Biochemist: The target is a HEPN domain-containing protein from Thermocladium: MVRCELEYVNAVRSKIGFDVPPIEEEGTMDEENCFAYAGIYLLGDIYVVYMKDEERVCIEEASTIDEAREVAKRFVKSIC
The starting antibody Fv, numbered sequentially along each chain: VH: EVQLQESGPSLVKPSQTLSLTCSVTGDSISYKAMSWIRKFPGNKLEYMGYILLLGDIFYHPSLKSRISITRDTSKNQHYLQLSSVTTEDTATYYCANYYLEYWGEGTLVTVSA VL: DIVLTQSPATLSVTPGDSVSLSCRASQSVGSYLHWYQQKSHESPRLLIKYASTLVSGIPSRFSGSGSGTDFTLSINSVETEDFGMYFCQQDYSDPPTFGGGTKLEIK

Computed backbone of the complex, before any changes:
Amino acid sequence: MVRCELEYVNAVRSKIGFDVPPIEEEGTMDEENCFAYAGIYLLGDIYVVYMKDEERVCIEEASTIDEAREVAKRFVKSIC
Amino acid sequence: EVQLQESGPSLVKPSQTLSLTCSVTGDSISYKAMSWIRKFPGNKLEYMGYILLLGDIFYHPSLKSRISITRDTSKNQHYLQLSSVTTEDTATYYCANYYLEYWGEGTLVTVSA
Amino acid sequence: DIVLTQSPATLSVTPGDSVSLSCRASQSVGSYLHWYQQKSHESPRLLIKYASTLVSGIPSRFSGSGSGTDFTLSINSVETEDFGMYFCQQDYSDPPTFGGGTKLEIK
């Protein structure tokens, strides 16, 4: 399930590290049609999917890379 | 195959603390995340709260002052405590995995004097 | 809290009929809406996830549609084992919430 509470999102981002690049990312940056972004991070042995659209920044956890990829794809598709 | 089983007392007196355990068999990392749901008489379902893989916990706002969700990952167990119960807490209590794909059998807890 | 309103509350049908169950959200939940079946004395069973994705092992007579605020669960040619309660559930926004349910019963 997706969590978009600012305090939770900021806490998880702090654990990842501000300058750490995602291991995978997906999305569009087209302001005329829609904007959706998902970046996958590894935190210990847990995957964290960082997601944003024009309105929200959200996080969903995943236990495998394939699950994380499905989370990312689903978020991007749900916005566009 | 994953199996979830709730356990605890079936009868609790008003003002006491309801304590339930969810035991998980067929271990994987994904079962570190767990949800607690209850079903009232009359078929109303309430999502009580959940604990995430990283250990962050959400509690339903109406329960936040009375609820505790914890886990012991070395035992593959999750725990629910609900304090200061009243007869309105009479329900069937379920644990379920994070995505609600696998549910325990449920346990009826009756709060009665 | 996002309120999910299910209608009708009760739906009486004959086996072989096709039916549609409605779930309406008080605000948009995108596609983060899921459908469950619960028969008497059983735990809920996930049927449809993310509005329209059929869960592995669920009969293909079940389907889901909708996005945003209006969602439909369809059962094509109801079978005797399909009678019971049906719930929608959203996890777009905390707290996750359930609809009030639709009882599918034999006519």
């Amino acid at each position: 399930m997706v969590r978009c509470e600012l305090e939770y999102v900021n806490a998880v981002r702090s654990k990842i590290g501000f300058d750490v690049p995602p291991i995978e990312e997906e999305g569009t940056m087209d302001e005329e049609n829609c904007f959706a972004y998902a970046g996958i991070y590894l935190l210990g042995d847990i995957y964290v999917v960082y997601m944003k659209d024009e309105e929200r920044v959200c996080i969903e956890e995943a236990s495998t890379i394939d699950e994380a990829r499905e989370v990312a794809k689903r978020f991007v598709k749900s916005i566009c | 195959e994953v199996q979830l089983q709730e356990s605890g007392p079936s009868l609790v007196k008003p003002s006491q603390t309801l304590s339930l355990t969810c035991s998980v068999t067929g271990d994987s990392i994904s079962y570190k995340a767990m949800s607690w749901i209850r079903k009232f008489p009359g078929n109303k379902l309430e999502y009580m709260g959940y604990i995430l893989l990283l250990g962050d916990i959400f509690y339903h706002p109406s329960l936040k002052s009375r609820i505790s969700i914890t886990r012991d990952t070395s035992k593959n167990q999750h725990y629910l405590q609900l304090s200061s119960v009243t007869t309105e807490d009479t329900a069937t209590y379920y644990c379920a995995n994070y995505y609600l794909e696998y549910w325990g059998e449920g346990t009826l807890v009756t709060v009665s004097a | 809290d996002i309120v999910l309103t299910q209608s009708p509350a009760t739906l009486s049908v004959t086996p072989g009929d096709s039916v549609s169950l409605s779930c309406r959200a008080s605000q948009s939940v995108g596609s983060y809406l899921h459908w469950y079946q619960q028969k008497s004395h059983e735990s809920p069973r996930l049927l449809i996830k993310y509005a329209s994705t059929l869960v592995s092992g669920i009969p293909s007579r079940f389907s889901g549609s909708g996005s945003g605020t209006d969602f439909t669960l369809s059962i094509n040619s109801v079978e005797t084992e399909d009678f019971g309660m049906y719930f929608c559930q959203q996890d777009y926004s905390d707290p996750p919430t359930f609809g009030g349910g639709t009882k599918l019963e034999i006519k």

Structural biologist: All the structures and binding effects here are computed rather than measured, so they could be mistaken.

Biochemist: For binding to the target, is the heavy L53Y/light D91Y variant an upgrade or a downgrade?

Structural biologist: A large predicted downgrade. Heavy L53, in CDR-H2, rests against target I46, E61, A62 and S63 and makes a backbone hydrogen bond to E61. Light D91, in CDR-L3, touches target M1. With both tyrosines, no reliable complex emerges. Either ring might crowd its site, but I cannot tell which. The starting design stays.

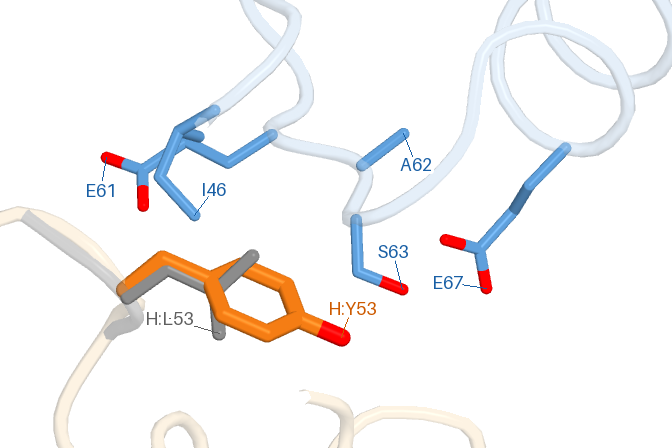
Heavy L53Y beside target I46, E61, A62 and S63, with the old side chain gray, the new one orange and target residues blue. Only one of the repeated predictions is pictured each time, with dashes for its possible hydrogen bonds; only those that persist from model to model count as bonds in the text.

Biochemist: Estimate whether heavy I57D/light D91Q improves, impairs or maintains binding.

Structural biologist: It likely impairs it severely, and again the binding arrangement is uncertain. Heavy I57, in CDR-H2, has no consistent target contact to lose. Both variants so far remove light D91 from beside target M1, which suggests that the aspartate matters, although each carries a second replacement that could be responsible.

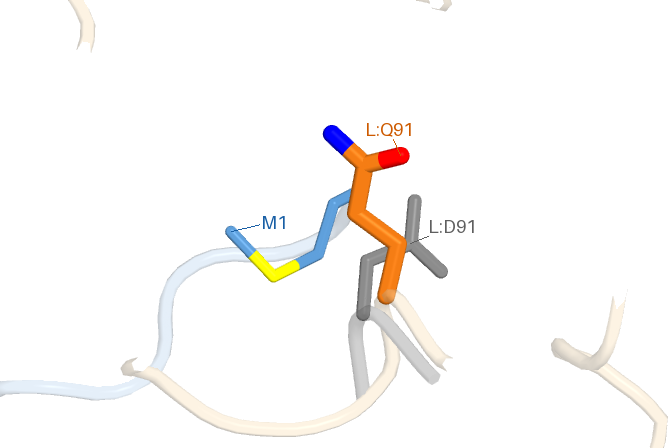
Light D91Q beside target M1.

Biochemist: Would you classify binding with heavy L53F/I57T as increased, decreased or unchanged?

Structural biologist: Essentially unchanged, by prediction. Phenylalanine keeps the leucine's contacts with target I46, E61, A62 and S63, including the backbone hydrogen bond. Heavy T57 only grazes target R3, and heavy Y99 stops packing against target E67. Position 53 apparently has room for a plain aromatic ring, but the pair offers no advantage and is not kept.

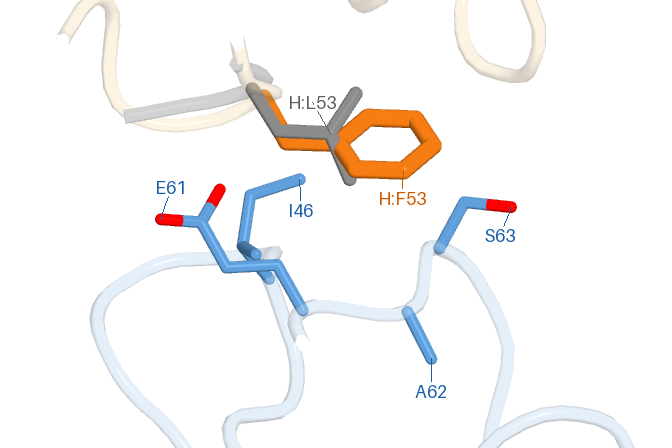
Heavy L53F against target I46, E61, A62 and S63.

Biochemist: Is heavy D56V an upgrade or a downgrade?

Structural biologist: A steep downgrade in the prediction, with no dependable placement on the target. Heavy D56, in CDR-H2, lies against target Y8, and that contact hardly explains so large an effect. Valine removes a negative charge and branches close to the backbone, so it may upset either the local electrostatics or the loop's shape. The aspartate stays.

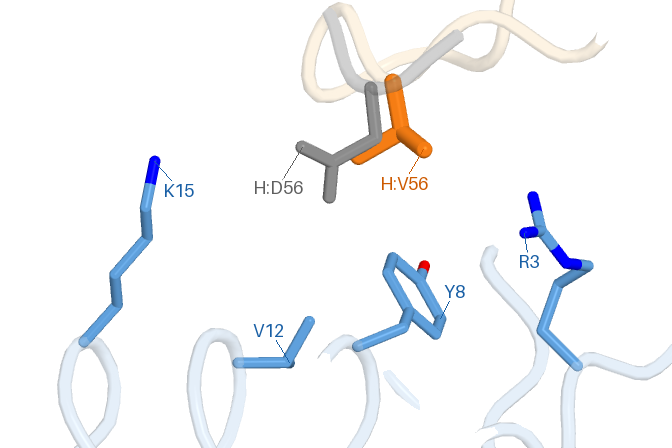
Heavy D56V near target R3, Y8, V12 and K15.

Biochemist: Does heavy L53W improve, impair or maintain binding?

Structural biologist: It likely impairs it greatly. Where leucine fits against target I46 and the stretch from E61 to S63, tryptophan yields no convincing complex, and here it is the only replacement. Since phenylalanine is tolerated, I infer a size or shape limit that the double ring exceeds. The starting design remains the best design so far.

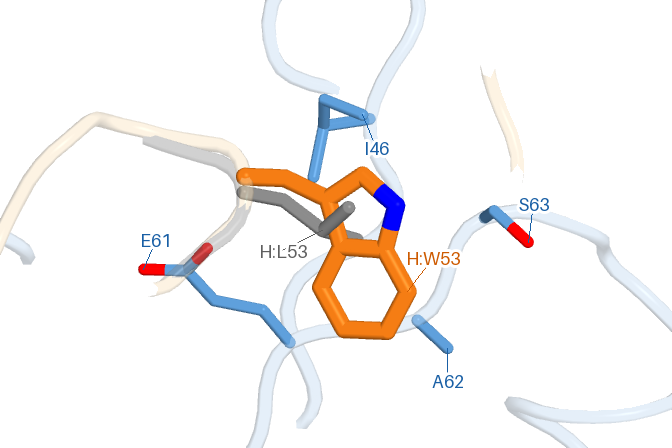
Heavy L53W beside target I46, E61, A62 and S63.

Biochemist: How would you classify the effect of heavy Y98Q/Y99R on binding?

Structural biologist: Predicted binding is increased. Both residues are in CDR-H3. Heavy Y99 hydrogen bonds to target E67 and the backbone of E61. Arginine keeps that backbone bond and forms salt bridges with both E60 and E67, though it comes near the target's positive R74. Heavy Y98 packs against target M1 and bonds to its backbone, whereas glutamine merely brushes M1 and E61. A positive charge between two glutamates is the plausible source of the gain, but the replacements are not separated. Both carry forward.

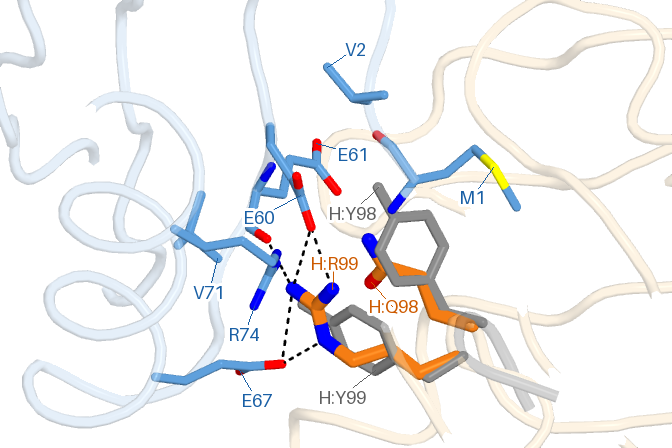
Heavy Y98Q/Y99R near target M1, E60, E61, E67 and R74.

Biochemist: Is light Y50I an upgrade or a downgrade from that design?

Structural biologist: A predicted downgrade. Light Y50, in CDR-L2, both packs against target R74 and hydrogen bonds to it. Isoleucine still touches R74, but has neither a hydroxyl for that bond nor an aromatic face to offer an arginine. Nonpolar contact alone seems a poorer match, so the tyrosine stays.

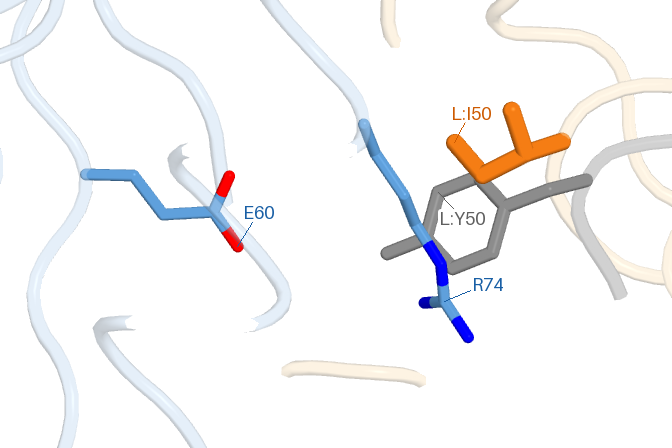
Light Y50I near target E60 and R74.

Biochemist: Estimate whether light G30R improves, impairs or maintains binding.

Structural biologist: It likely improves it. Light G30, in CDR-L1, has no side chain and no lasting target contact. Arginine reaches an acidic loop, forming salt bridges with target D53 and E55, and also touches I79. Those attractions appear to outweigh having the target's R56 nearby. This lone replacement joins the best design so far.

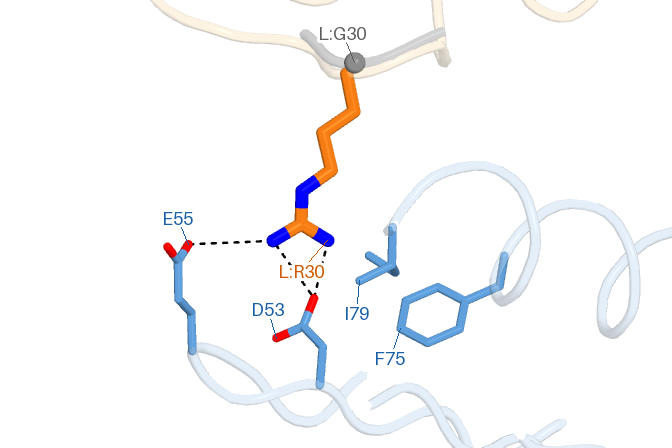
Light G30R near target D53, E55, F75 and I79.

Biochemist: With light S31K/D94G, is binding increased, decreased or unchanged?

Structural biologist: Decreased, according to the prediction. Position 31, in CDR-L1, makes no regular target contact as either serine or lysine. Light D94, in CDR-L3, forms a salt bridge with target R3, although it also sits near the like-charged E5. Glycine gives up that contact and may loosen the loop. That is the more visible explanation, but the lysine could contribute. Neither is kept.

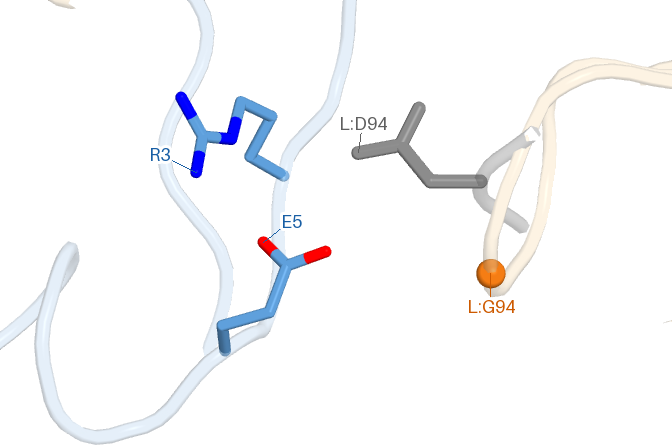
Light D94G near target R3 and E5.

Biochemist: Is the light T53E/P95T variant an upgrade or a downgrade?

Structural biologist: A predicted upgrade. Light T53, in CDR-L2, has no stable contact with the target, while glutamate there forms a salt bridge with R74. Position 95, in CDR-L3, stays off the target with either residue, yet its neighbor light D94 now packs against target R3 and hydrogen bonds to the backbone of C4. Heavy F58 also meets R3, while light Y32 loses contact with target V2. The new charge pair could help, as could a loop that settles differently without proline. Both replacements carry forward.

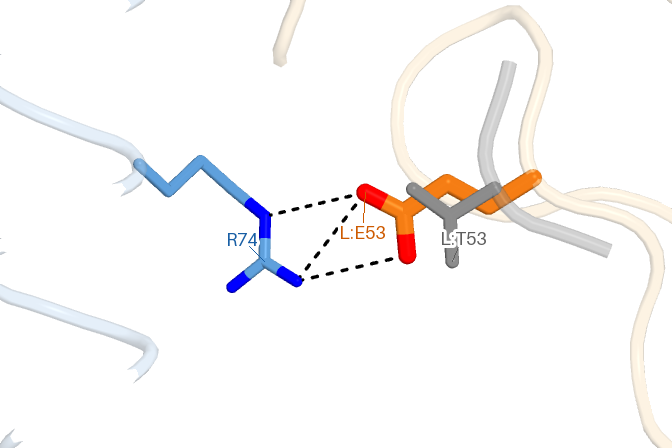
Light T53E beside target R74.

Biochemist: Would heavy Y31S/light D94M improve, impair or maintain binding?

Structural biologist: It likely improves it. Heavy position 31, in CDR-H1, makes no persistent target contact before or after. Light M94 gives up the aspartate's hydrogen bonds to the backbone of target C4 and E5, but lies against R3 and E5 without bringing a negative charge near E5. Elsewhere, heavy K32 gains a salt bridge with target D45, and heavy D56 gains one with R3, while heavy Y47 and Y50 lose some packing. The benefit may come from this wider rearrangement, so I cannot credit either replacement alone. Both enter the best design so far.

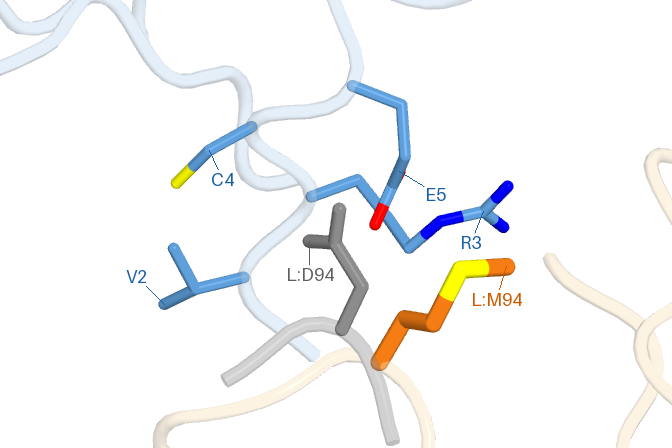
Light D94M near target V2, R3, C4 and E5.

Biochemist: Classify the effect of heavy L54F/light Y32V on binding.

Structural biologist: Sharply decreased in the prediction, with no trustworthy bound arrangement. Heavy L54, in CDR-H2, sits against target L43, I46 and E61 and makes a backbone hydrogen bond to E61. Light Y32, in CDR-L1, covers target V2. Phenylalanine may be too bulky for the first site, or valine too short for the second. Both original residues stay.

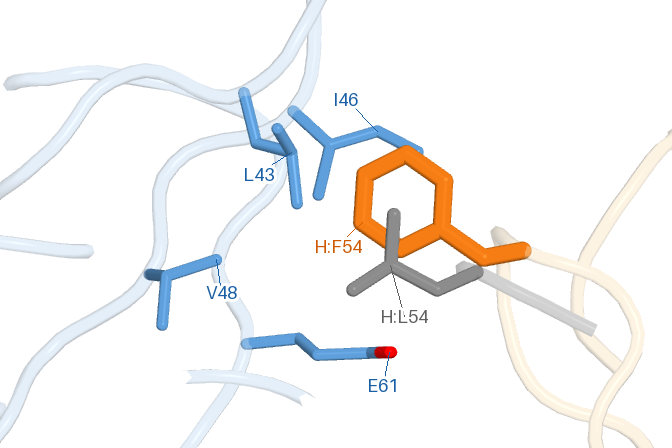
Heavy L54F, with the variant laid onto the earlier design's pose, near target L43, I46, V48 and E61.

Biochemist: Is light R30Y/Y32T an upgrade or a downgrade?

Structural biologist: A major predicted downgrade. Tyrosine at light 30 loses the salt bridges to target D53 and E55, and threonine at light 32 no longer reaches V2, so neither holds on to the target. Target R3 also loses its contacts with heavy D56 and light M94. This fits the earlier benefit of arginine at 30, and both variants that shrink light Y32 fare badly, although neither isolates it. The pair is dropped.

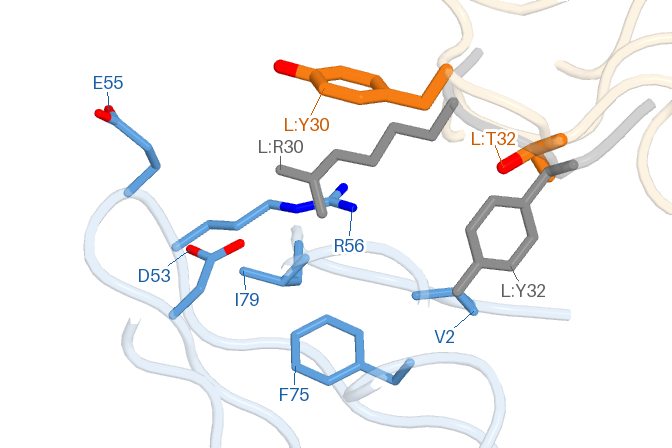
Light R30Y/Y32T near target V2, D53, E55, R56, F75 and I79.

Biochemist: What is your estimate for light Y92F/M94D: improved, impaired or maintained?

Structural biologist: Likely maintained. In CDR-L3, light F92 packs against target R56 as the tyrosine does and adds a backbone hydrogen bond, so the hydroxyl looks dispensable. Aspartate at 94 regains its bond to the backbone of target C4, along with its unfavorable closeness to E5. The salt bridges from heavy K32 and D56 disappear, while heavy Y50 gains a hydrogen bond to target R3. These trades seem to cancel, which cautions against treating methionine as essential. The best design so far is unchanged.

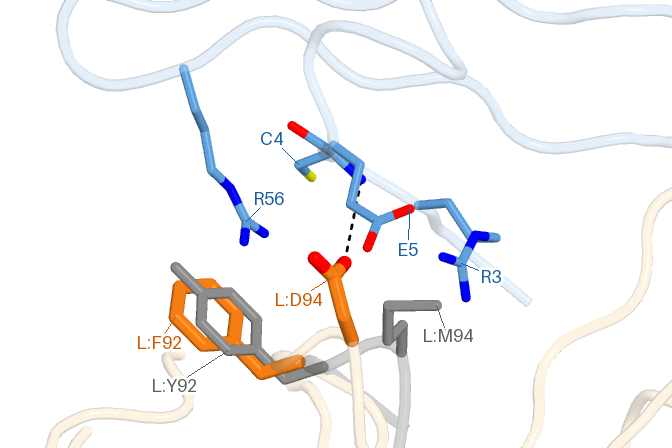
Light Y92F/M94D near target R3, C4, E5 and R56.

Biochemist: Is binding increased, decreased or unchanged by heavy R99H/light Y50T?

Structural biologist: Predicted binding is decreased. Histidine is shorter than arginine and mostly uncharged. It hydrogen bonds to target E67, but loses the salt bridges to E60 and E67 and the bond to the E61 backbone. Light T50 still touches target R74, yet the salt bridge from light E53 to R74 is gone. Weaker charge pairing at both sites probably accounts for the decline, and neither replacement is kept.

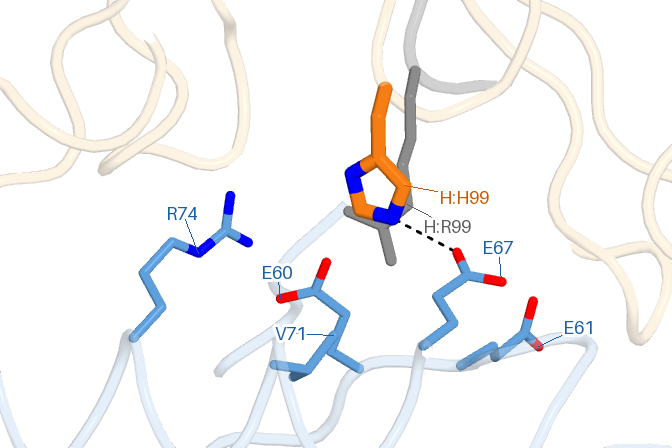
Heavy R99H near target E60, E61, E67, V71 and R74.

Biochemist: Which design is best overall?

Structural biologist: The one carrying heavy Y31S/Y98Q/Y99R and light G30R/T53E/D94M/P95T. It is predicted to bind far better than the starting design, with a confidently modelled interface.
Its sequence is: VH: EVQLQESGPSLVKPSQTLSLTCSVTGDSISSKAMSWIRKFPGNKLEYMGYILLLGDIFYHPSLKSRISITRDTSKNQHYLQLSSVTTEDTATYYCANQRLEYWGEGTLVTVSA VL: DIVLTQSPATLSVTPGDSVSLSCRASQSVRSYLHWYQQKSHESPRLLIKYASELVSGIPSRFSGSGSGTDFTLSINSVETEDFGMYFCQQDYSMTPTFGGGTKLEIK

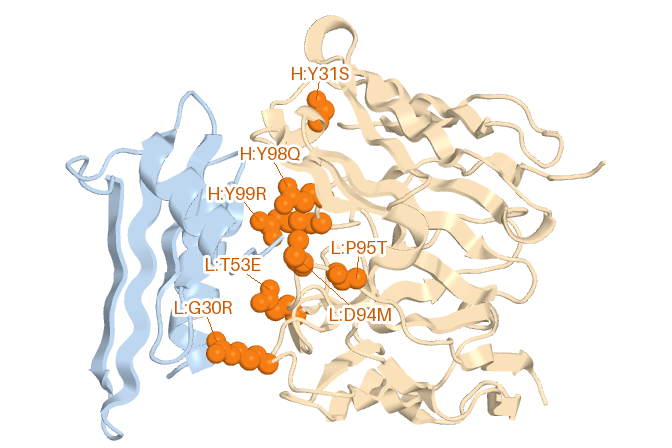
The whole final complex, with the target pale blue, the binder pale orange and side chains that differ from the start as orange spheres.

Biochemist: What does this target want from a binder?

Structural biologist: The predictions favor a snug nonpolar contact supported by well-placed charges. Heavy L53 and L54 cover the patch around target I46 and make backbone hydrogen bonds to E61. Leucine suits both, and phenylalanine is tolerated at 53. Around them, the favored residues are arginine at heavy 99 for target E60 and E67, arginine at light 30 for D53 and E55, and glutamate at light 53 with tyrosine at light 50 for R74. Heavy D56 pairs with target R3, and heavy K32 with D45. Light 92 accepts tyrosine or phenylalanine against target R56, and light 94 accepts methionine or aspartate near the target's N-terminus.

The clearest things to avoid are tryptophan at heavy 53, valine at heavy 56 and isoleucine at light 50, each predicted to weaken binding on its own. Paired replacements also argue, less directly, against enlarging heavy L54, shrinking light Y32, replacing light D91, putting glycine at light 94 or giving up either added arginine.